The binder, a 74-residue minibinder, covers a patch of loops and short strands on a PRC-barrel domain-containing protein from an Armatimonadota bacterium, and reaches the target's C-terminal helix. This surface mixes exposed hydrophobic side chains with acidic ones. All structures and outcomes here are computed predictions, untested by experiment.

Target sequence: MQYYPDFEQEDAQIGLVRLSCVTYQLADGQPDAMGWQVADMEGVIFGTVSDMLADAGSGQIVFVAIKDEESHKVSLVPVEGMYLDISHALVVVPALESDVLDSPDFTENVVDVMPFVEYWLNLARAQSG

Starting binder sequence: LSERERQSGKERLSPEQRKEIGKALEPQYKALYRKRVAAGADPEEELALLTYQFAAFMGGLPEAVEAFKREVLA

The predicted pose of the binder on its target:
């Protein structure tokens, strides 16, 4: 899935852009998942999409920010492996709600996403055995 | 109590919804496996990961899991 952010940025070192902070244009036929419900890999609906992070160079979405309904914690989840169900305005993630809640907190002060990348890589290694 | 019972106060997708979504996910997961292996991922580790994720979503249906593995390895 790809978005075309309409922005002119200072030289960003990591190249990720929060779509909630800019004017952006979706690729033709791509759904805007902002505000959609989120279900975990067992079908438990636990949160909503609060933001999306795009690579500035390619315009591709790489993370979805998910706000937990009960705790209000915001987590970054990799877009790869997600399913977007347009007819139900629903995102399904390939992780348990508990694993999403255990991930690092995504706050306005985050400037480096490597801790999130490392968390999800380590989780995938544990799942693959 | 199971993890599902501890989450009993939350809305859940029905078994029918999970099956429909699983059918839509299968070609996406096959493509993801092939993409990652072509990019250098270890085939055995990647198959185990994606099979785990697919099986969990399908509620552990053995027939769907075996069909997925067969199609991915073809």

At the start, the binder's loop at positions 10 to 13 runs along target Gly43 to Ile45. Its second helix passes target Glu80 to Tyr83, and its third faces target Met41, Pro94 and Gln127. Mutations are always in the binder, each made on the best design so far, called the working design.

## Design 1: Leu32Lys

Should the binder carry Leu32Lys, its affinity for the target is predicted to fall. Leu32, in the second helix, packs against target Glu80. Lysine might seem a natural partner for that acid, but the complex can no longer be placed reliably. Crowding a third positive charge beside binder Lys35 and Arg36, which already pair with Glu80, may be unfavorable. The starting design stays.

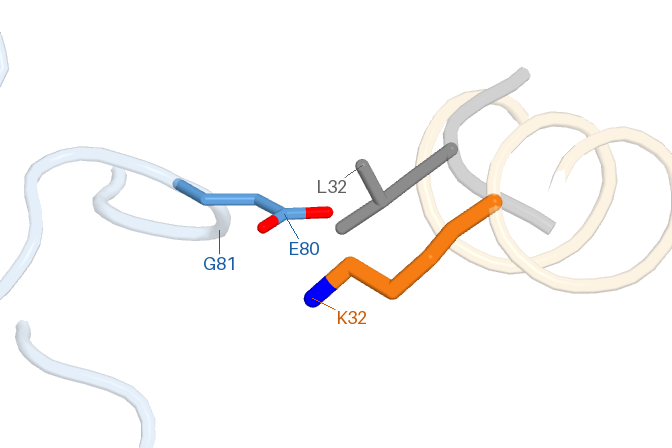
Leu32Lys near Glu80 and Gly81, with the old side chain in gray, the new one in orange and target residues in blue. Dashes in these pictures mark polar contacts in a single prediction; the discussion ignores those that don't recur across predictions.

## Design 2: Glu11Lys and Phe57Met

For Glu11Lys with Phe57Met, the predicted binding outlook is positive. Loop residue 11 keeps its backbone hydrogen bond to target Ile45 but stops packing against it. In the third helix, Met57 retains the phenylalanine's packing on target Met41 and Val92 and adds Pro94, though a backbone hydrogen bond to Met41 drops out. Flexible methionine may fit this hydrophobic patch better, and lysine may suit the acidic target, but neither is tested alone. This becomes the working design.

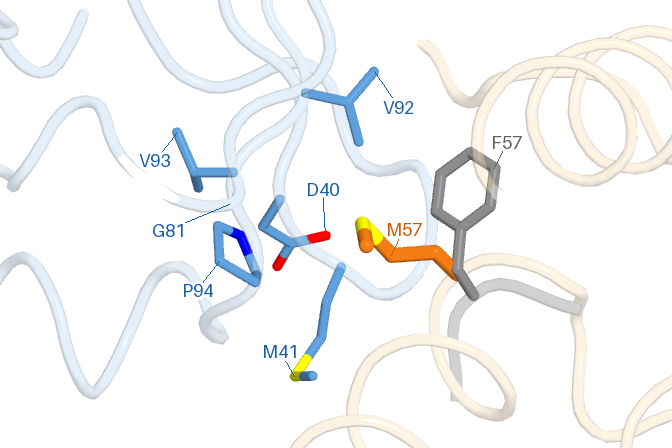
Phe57Met with target Met41, Val92 and Pro94.

## Design 3: Ala48Glu and Tyr52Arg

The Ala48Glu, Tyr52Arg variant is predicted to bind more weakly than the working design. Both positions lie in the third helix. Ala48 packs against target Ser128, which glutamate only grazes. Arg52 trades the tyrosine's packing on target Met41 and Gln127 for a hydrogen bond to the Gln127 backbone, and binder Gln53 loses its own bond to Gln127. One polar contact probably cannot repay the lost packing. Neither mutation is kept.

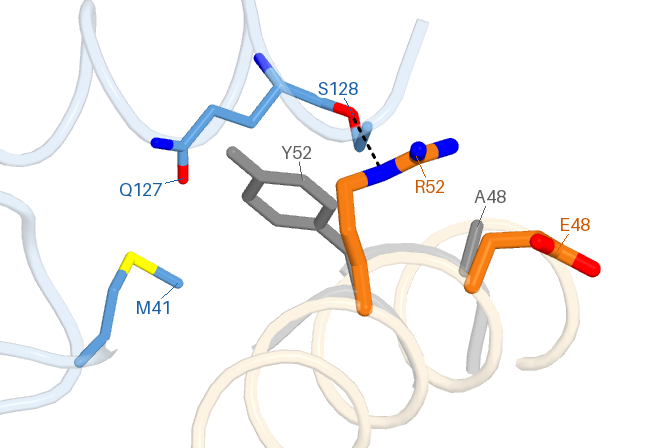
Tyr52Arg and Ala48Glu with target Met41, Gln127 and Ser128.

## Design 4: Lys35Ile and Leu49Tyr

With Lys35Ile and Leu49Tyr, computed binding comes out far weaker than for the working design. Lys35, in the second helix, forms a salt bridge with target Glu80, which isoleucine cannot do. Leu49, in the third, rests on target Ala124, Gln127 and Ser128, where tyrosine may be too bulky. No dependable arrangement of the complex emerges to show which matters more, and both are dropped.

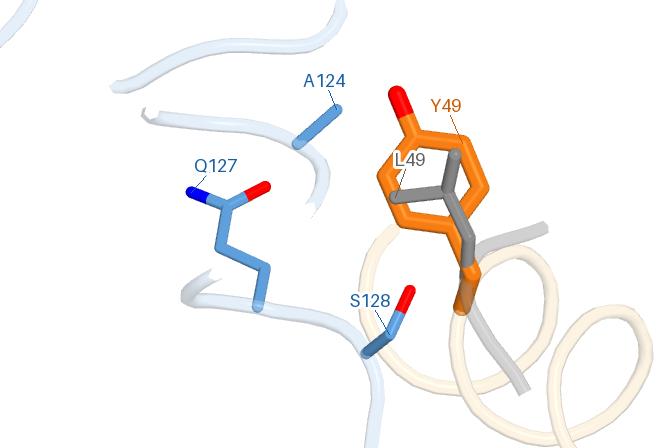
Leu49Tyr with target Ala124, Gln127 and Ser128.

## Design 5: Leu49Phe and Tyr52Leu

With Leu49Phe and Tyr52Leu, predicted binding weakens. Phe49 keeps target Ala124 and Gln127 but loses Ser128, while Leu52 leaves Gln127 and only brushes target Met41. Binder Gln53 gains a hydrogen bond to the backbone of target Pro94, but binder Met57 slips off target Val92. Leucine seems too short to span the gap that tyrosine fills. The working design is unchanged.

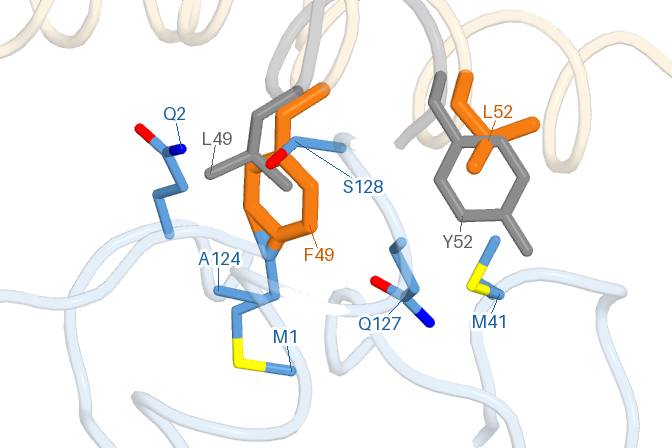
Leu49Phe and Tyr52Leu with target Met41, Ala124, Gln127 and Ser128.

## Design 6: Lys11Ile

The Lys11Ile variant, modelled in complex with the target, is seemingly a weaker binder. Isoleucine preserves the loop's backbone hydrogen bond to target Ile45 and adds packing there, while binder Gln53 loses its hydrogen bond to target Gln127. The local contacts do not explain the decline; giving up a positive charge against an acidic target might. Lys11 stays.

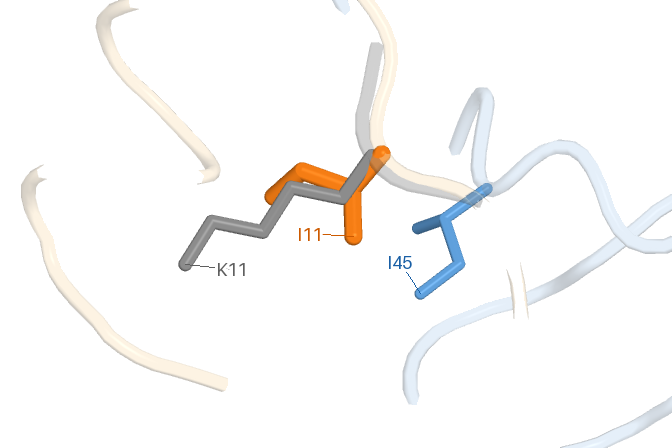
Lys11Ile beside target Ile45.

## Design 7: Tyr52Gln and Ala56Gly

Should the binder carry Tyr52Gln and Ala56Gly, its affinity is expected to drop. Both original third-helix residues pack on target Met41. Gln52 reaches only target Gln127, and Gly56 hardly meets Met41 or Glu42. Binder Gln53 also loses Met41 and its bond to Gln127, and binder Leu13 loses target Ile45. Uncovering Met41 is a likely cost, and glycine may loosen the helix. The pair is discarded.

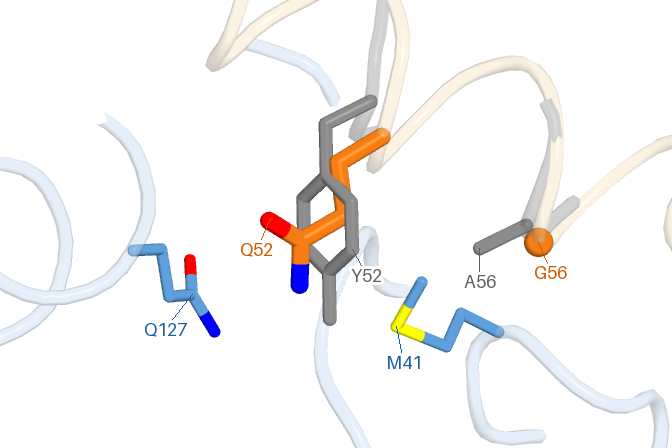
Tyr52Gln and Ala56Gly with target Met41 and Gln127.

## Design 8: Ile21Lys

For Ile21Lys, the computed binding outlook is negative. Ile21, in the second helix, packs on target Tyr83. Lysine holds that contact and adds packing on target Leu90 and a salt bridge to Asp85, while binder Leu13 loses target Ile45. The extra contacts may not offset the cost of placing a charge among hydrophobic strand residues. Ile21 is retained.

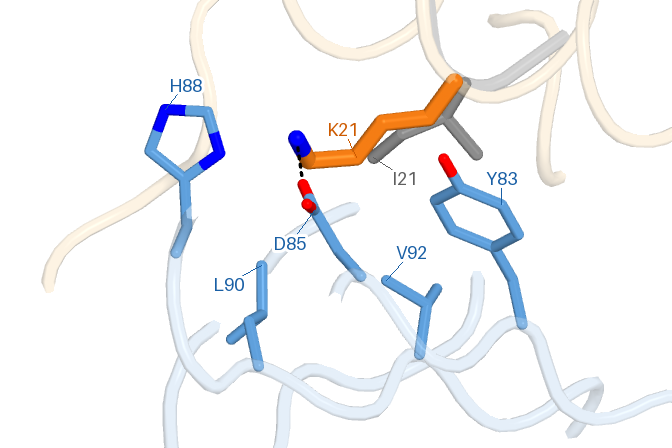
Ile21Lys with target Tyr83, Asp85, Leu90 and Val92.

## Design 9: Leu25Gln

The Leu25Gln variant is predicted to be a much stronger binder than the working design. This second-helix position packs on target Tyr83 both before and after. Elsewhere, binder Leu13 loses target Ala39 and Ile45, and binder Tyr29 loses its hydrogen bond to the backbone of target Gly81, so the contacts do not account for the gain. A neutral polar side chain may suit a partly exposed spot beside the ring. This becomes the working design.

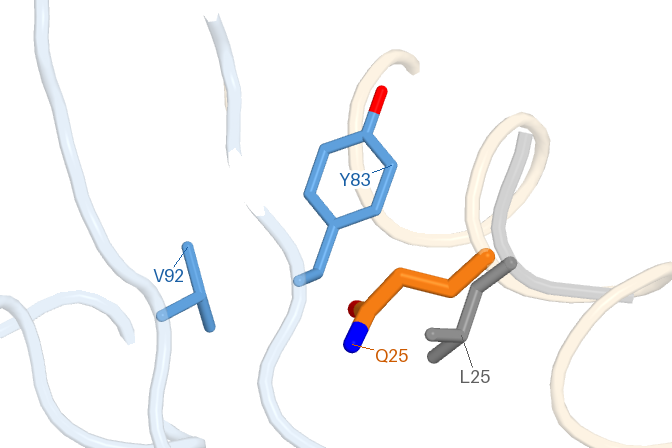
Leu25Gln with target Tyr83 and Val92.

## Design 10: Lys11Glu and Met57Ile

With Lys11Glu and Met57Ile, modelled binding comes out far weaker than for the working design. Residue 11 has the same backbone bond and packing with target Ile45 either way, but its charge reverses. Met57, which in the working design both packs on target Met41 and bonds to its backbone, keeps only the bond as isoleucine. Charge repulsion and the shorter, branched side chain could both contribute. Neither is carried forward.

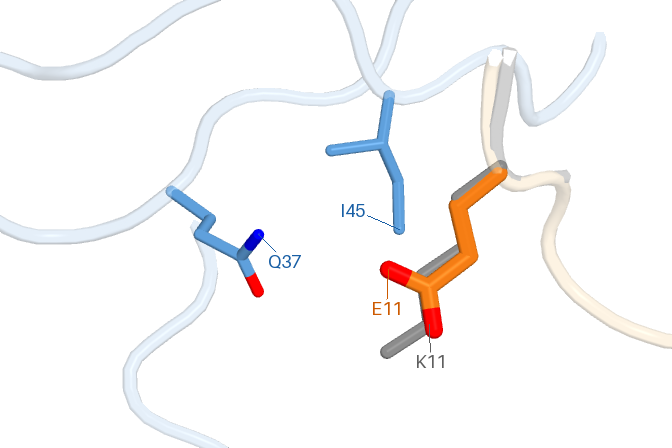
Lys11Glu with target Gln37 and Ile45.

## Design 11: Lys10Arg and Leu61Asp

With Lys10Arg and Leu61Asp, predicted binding improves. Loop residue Lys10 packs on target Val44, Glu70 and Glu97, forming salt bridges to both acids. Arginine keeps all this, adds salt bridges to target Asp68 and Glu69, and both packs on target Phe46 and hydrogen-bonds to its backbone. Its broad guanidinium group plausibly suits this acidic cluster. Position 61, in a loop, makes no lasting target contact before or after, though an indirect effect remains possible. Both mutations enter the working design.

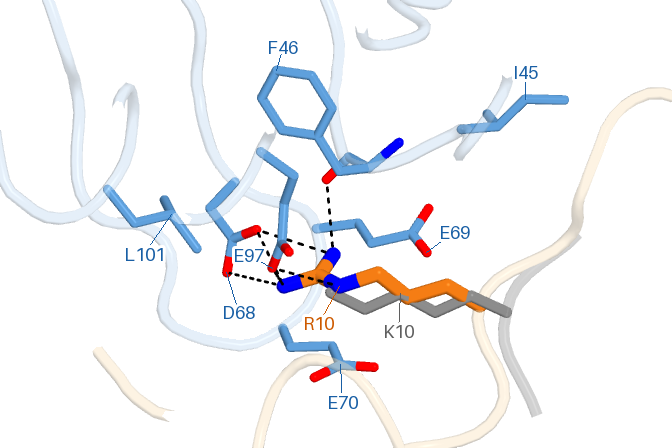
Lys10Arg with target Phe46, Asp68, Glu69, Glu70 and Glu97.

## Design 12: Gln25Arg and Gln53Trp

The Gln25Arg, Gln53Trp variant, modelled with the target, appears to bind more weakly. Arg25 still packs on target Tyr83. In the third helix, Trp53 keeps target Met41 and Pro94 and adds Gly81. Binder Tyr29 regains Gly81 and binder Met57 gains target Glu42, while binder Arg18 stops packing on Glu42. The broader contact leaves the decline unexplained, and both glutamines stay.

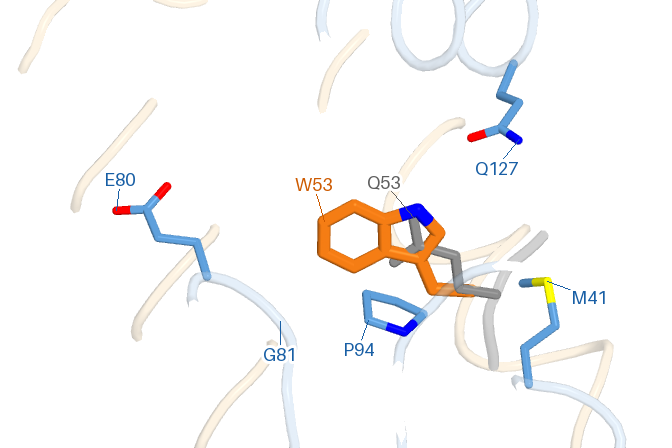
Gln53Trp with target Met41, Gly81 and Pro94.

## Design 13: Ala48Lys

Should the binder carry Ala48Lys, its predicted affinity holds about steady. Ala48, in the third helix, now has no persistent target contact, and lysine merely skims target Ser128 and Gly129. The side chain probably points mostly into solvent. The working design keeps alanine.

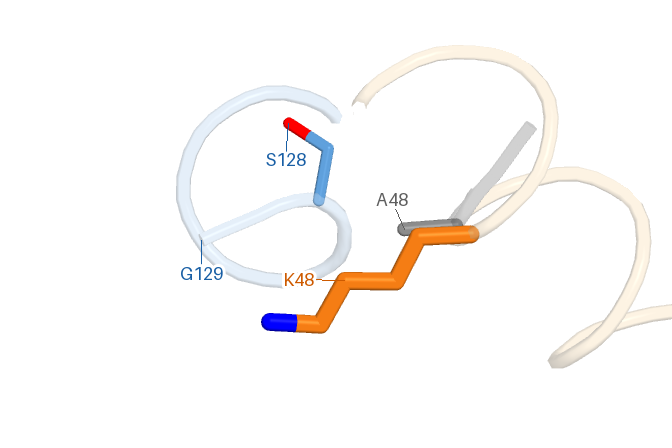
Ala48Lys near target Ser128 and Gly129.

## Design 14: Arg6Lys and Leu13Val

For Arg6Lys with Leu13Val, the predicted binding outlook is negative. Position 6, in the first helix, has no stable target contact with either side chain. Loop residue Leu13 bonds to the backbone of target Gly43 and, in the working design, packs on Gly43, Ile45 and Leu90. The shorter valine keeps everything but Leu90, a plausible source of the loss. Neither mutation is adopted.

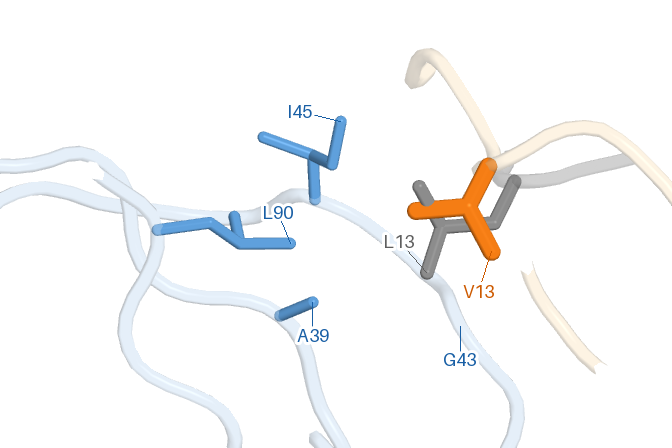
Leu13Val with target Gly43, Ile45 and Leu90.

## Design 15: Leu1Ala and Leu32Phe

The Leu1Ala, Leu32Phe variant is computed to be a weaker binder than the working design. The N-terminal residue stays clear of the target. Phe32 packs on target Glu80 as leucine does, but binder Lys35 loses its salt bridge to Glu80 and binder Arg18 its packing on target Glu42. The larger ring may disturb the neighboring charge pair. Both leucines remain.

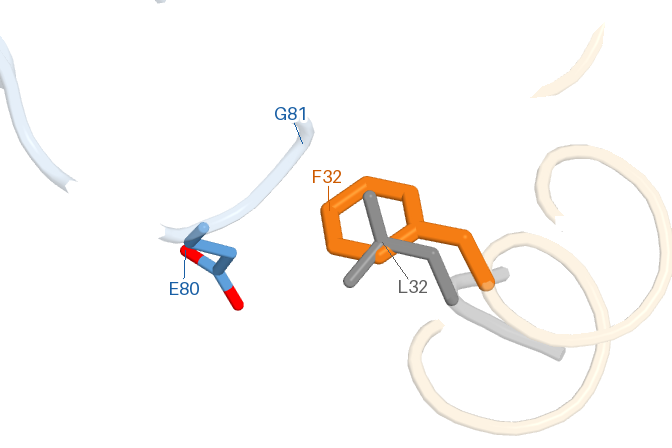
Leu32Phe with target Glu80 and Gly81.

## Design 16: Glu45Gln

With Glu45Gln, predicted binding comes out about equal to the working design. This third-helix residue only grazes target Ser128 in either form, so its charge seems to matter little. The mutation is not kept.

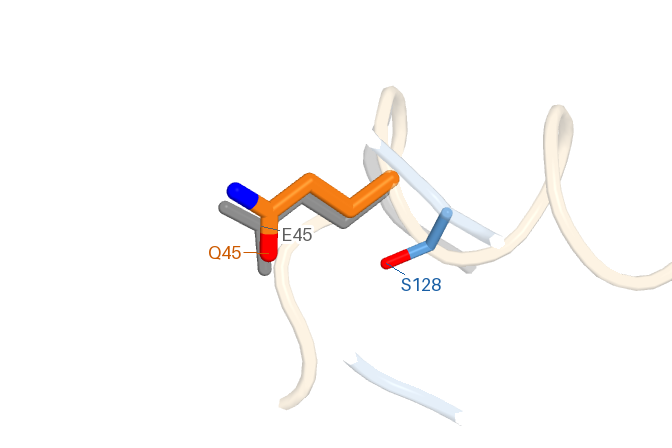
Binder Glu45Gln near target Ser128.

## Design 17: Leu13Tyr and Gln53Tyr

With Leu13Tyr and Gln53Tyr, predicted binding weakens sharply. Leu13 sits against target Gly43, Ile45 and Leu90, and Gln53 against target Met41 and Pro94. With both tyrosines, the binder finds no reliable position on the target. Either ring could overfill its site, and both are rejected.

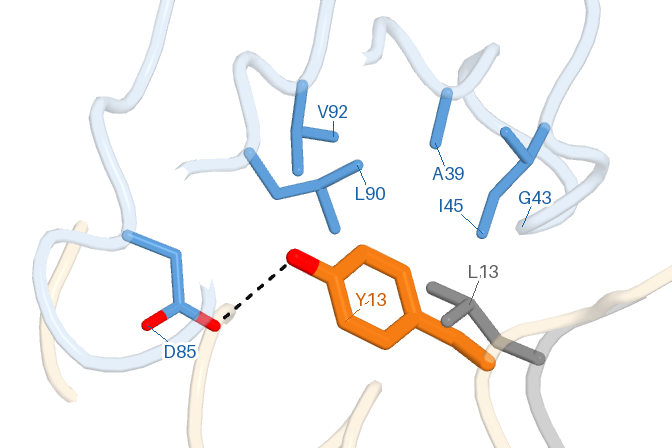
Leu13Tyr with target Gly43, Ile45 and Leu90.

## The resulting binder

Design 11 is the best overall, carrying Lys10Arg, Glu11Lys, Leu25Gln, Phe57Met and Leu61Asp. Its interface is confidently modelled, and its predicted binding is far better than that of the starting design.

Final sequence: LSERERQSGRKRLSPEQRKEIGKAQEPQYKALYRKRVAAGADPEEELALLTYQFAAMMGGDPEAVEAFKREVLA

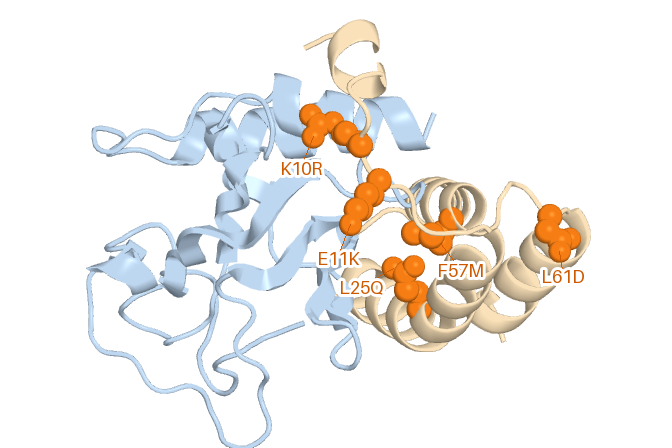
The whole final complex, with the target in pale blue, the binder in pale orange and side chains that differ from the start as orange spheres.

## What this target wants

The predictions favor a positively charged binder loop, with Arg10 in the target's cluster of Asp68, Glu69, Glu70 and Glu97, and lysine at 11. Backbone hydrogen bonds from binder residues 11 and 13 secure this loop to target Ile45 and Gly43, and leucine at 13 is long enough to reach target Leu90.

In the binder's second helix, they favor hydrophobic Ile21 and neutral, polar Gln25 against target Tyr83, with Leu32, Lys35 and Arg36 around target Glu80. In the third, Tyr52, Gln53, Ala56 and flexible Met57 together cover target Met41. Binder positions 45 and 48 lie at the rim and tolerate the single changes tried.

The predictions disfavor lysine at binder positions 21 and 32, isoleucine at 11, and changes that uncover target Met41. New aromatic rings at binder positions 13, 32, 49 and 53 also appear only in designs predicted to bind more weakly, although each comes with a second mutation. Added contacts or salt bridges do not by themselves mean better predicted binding.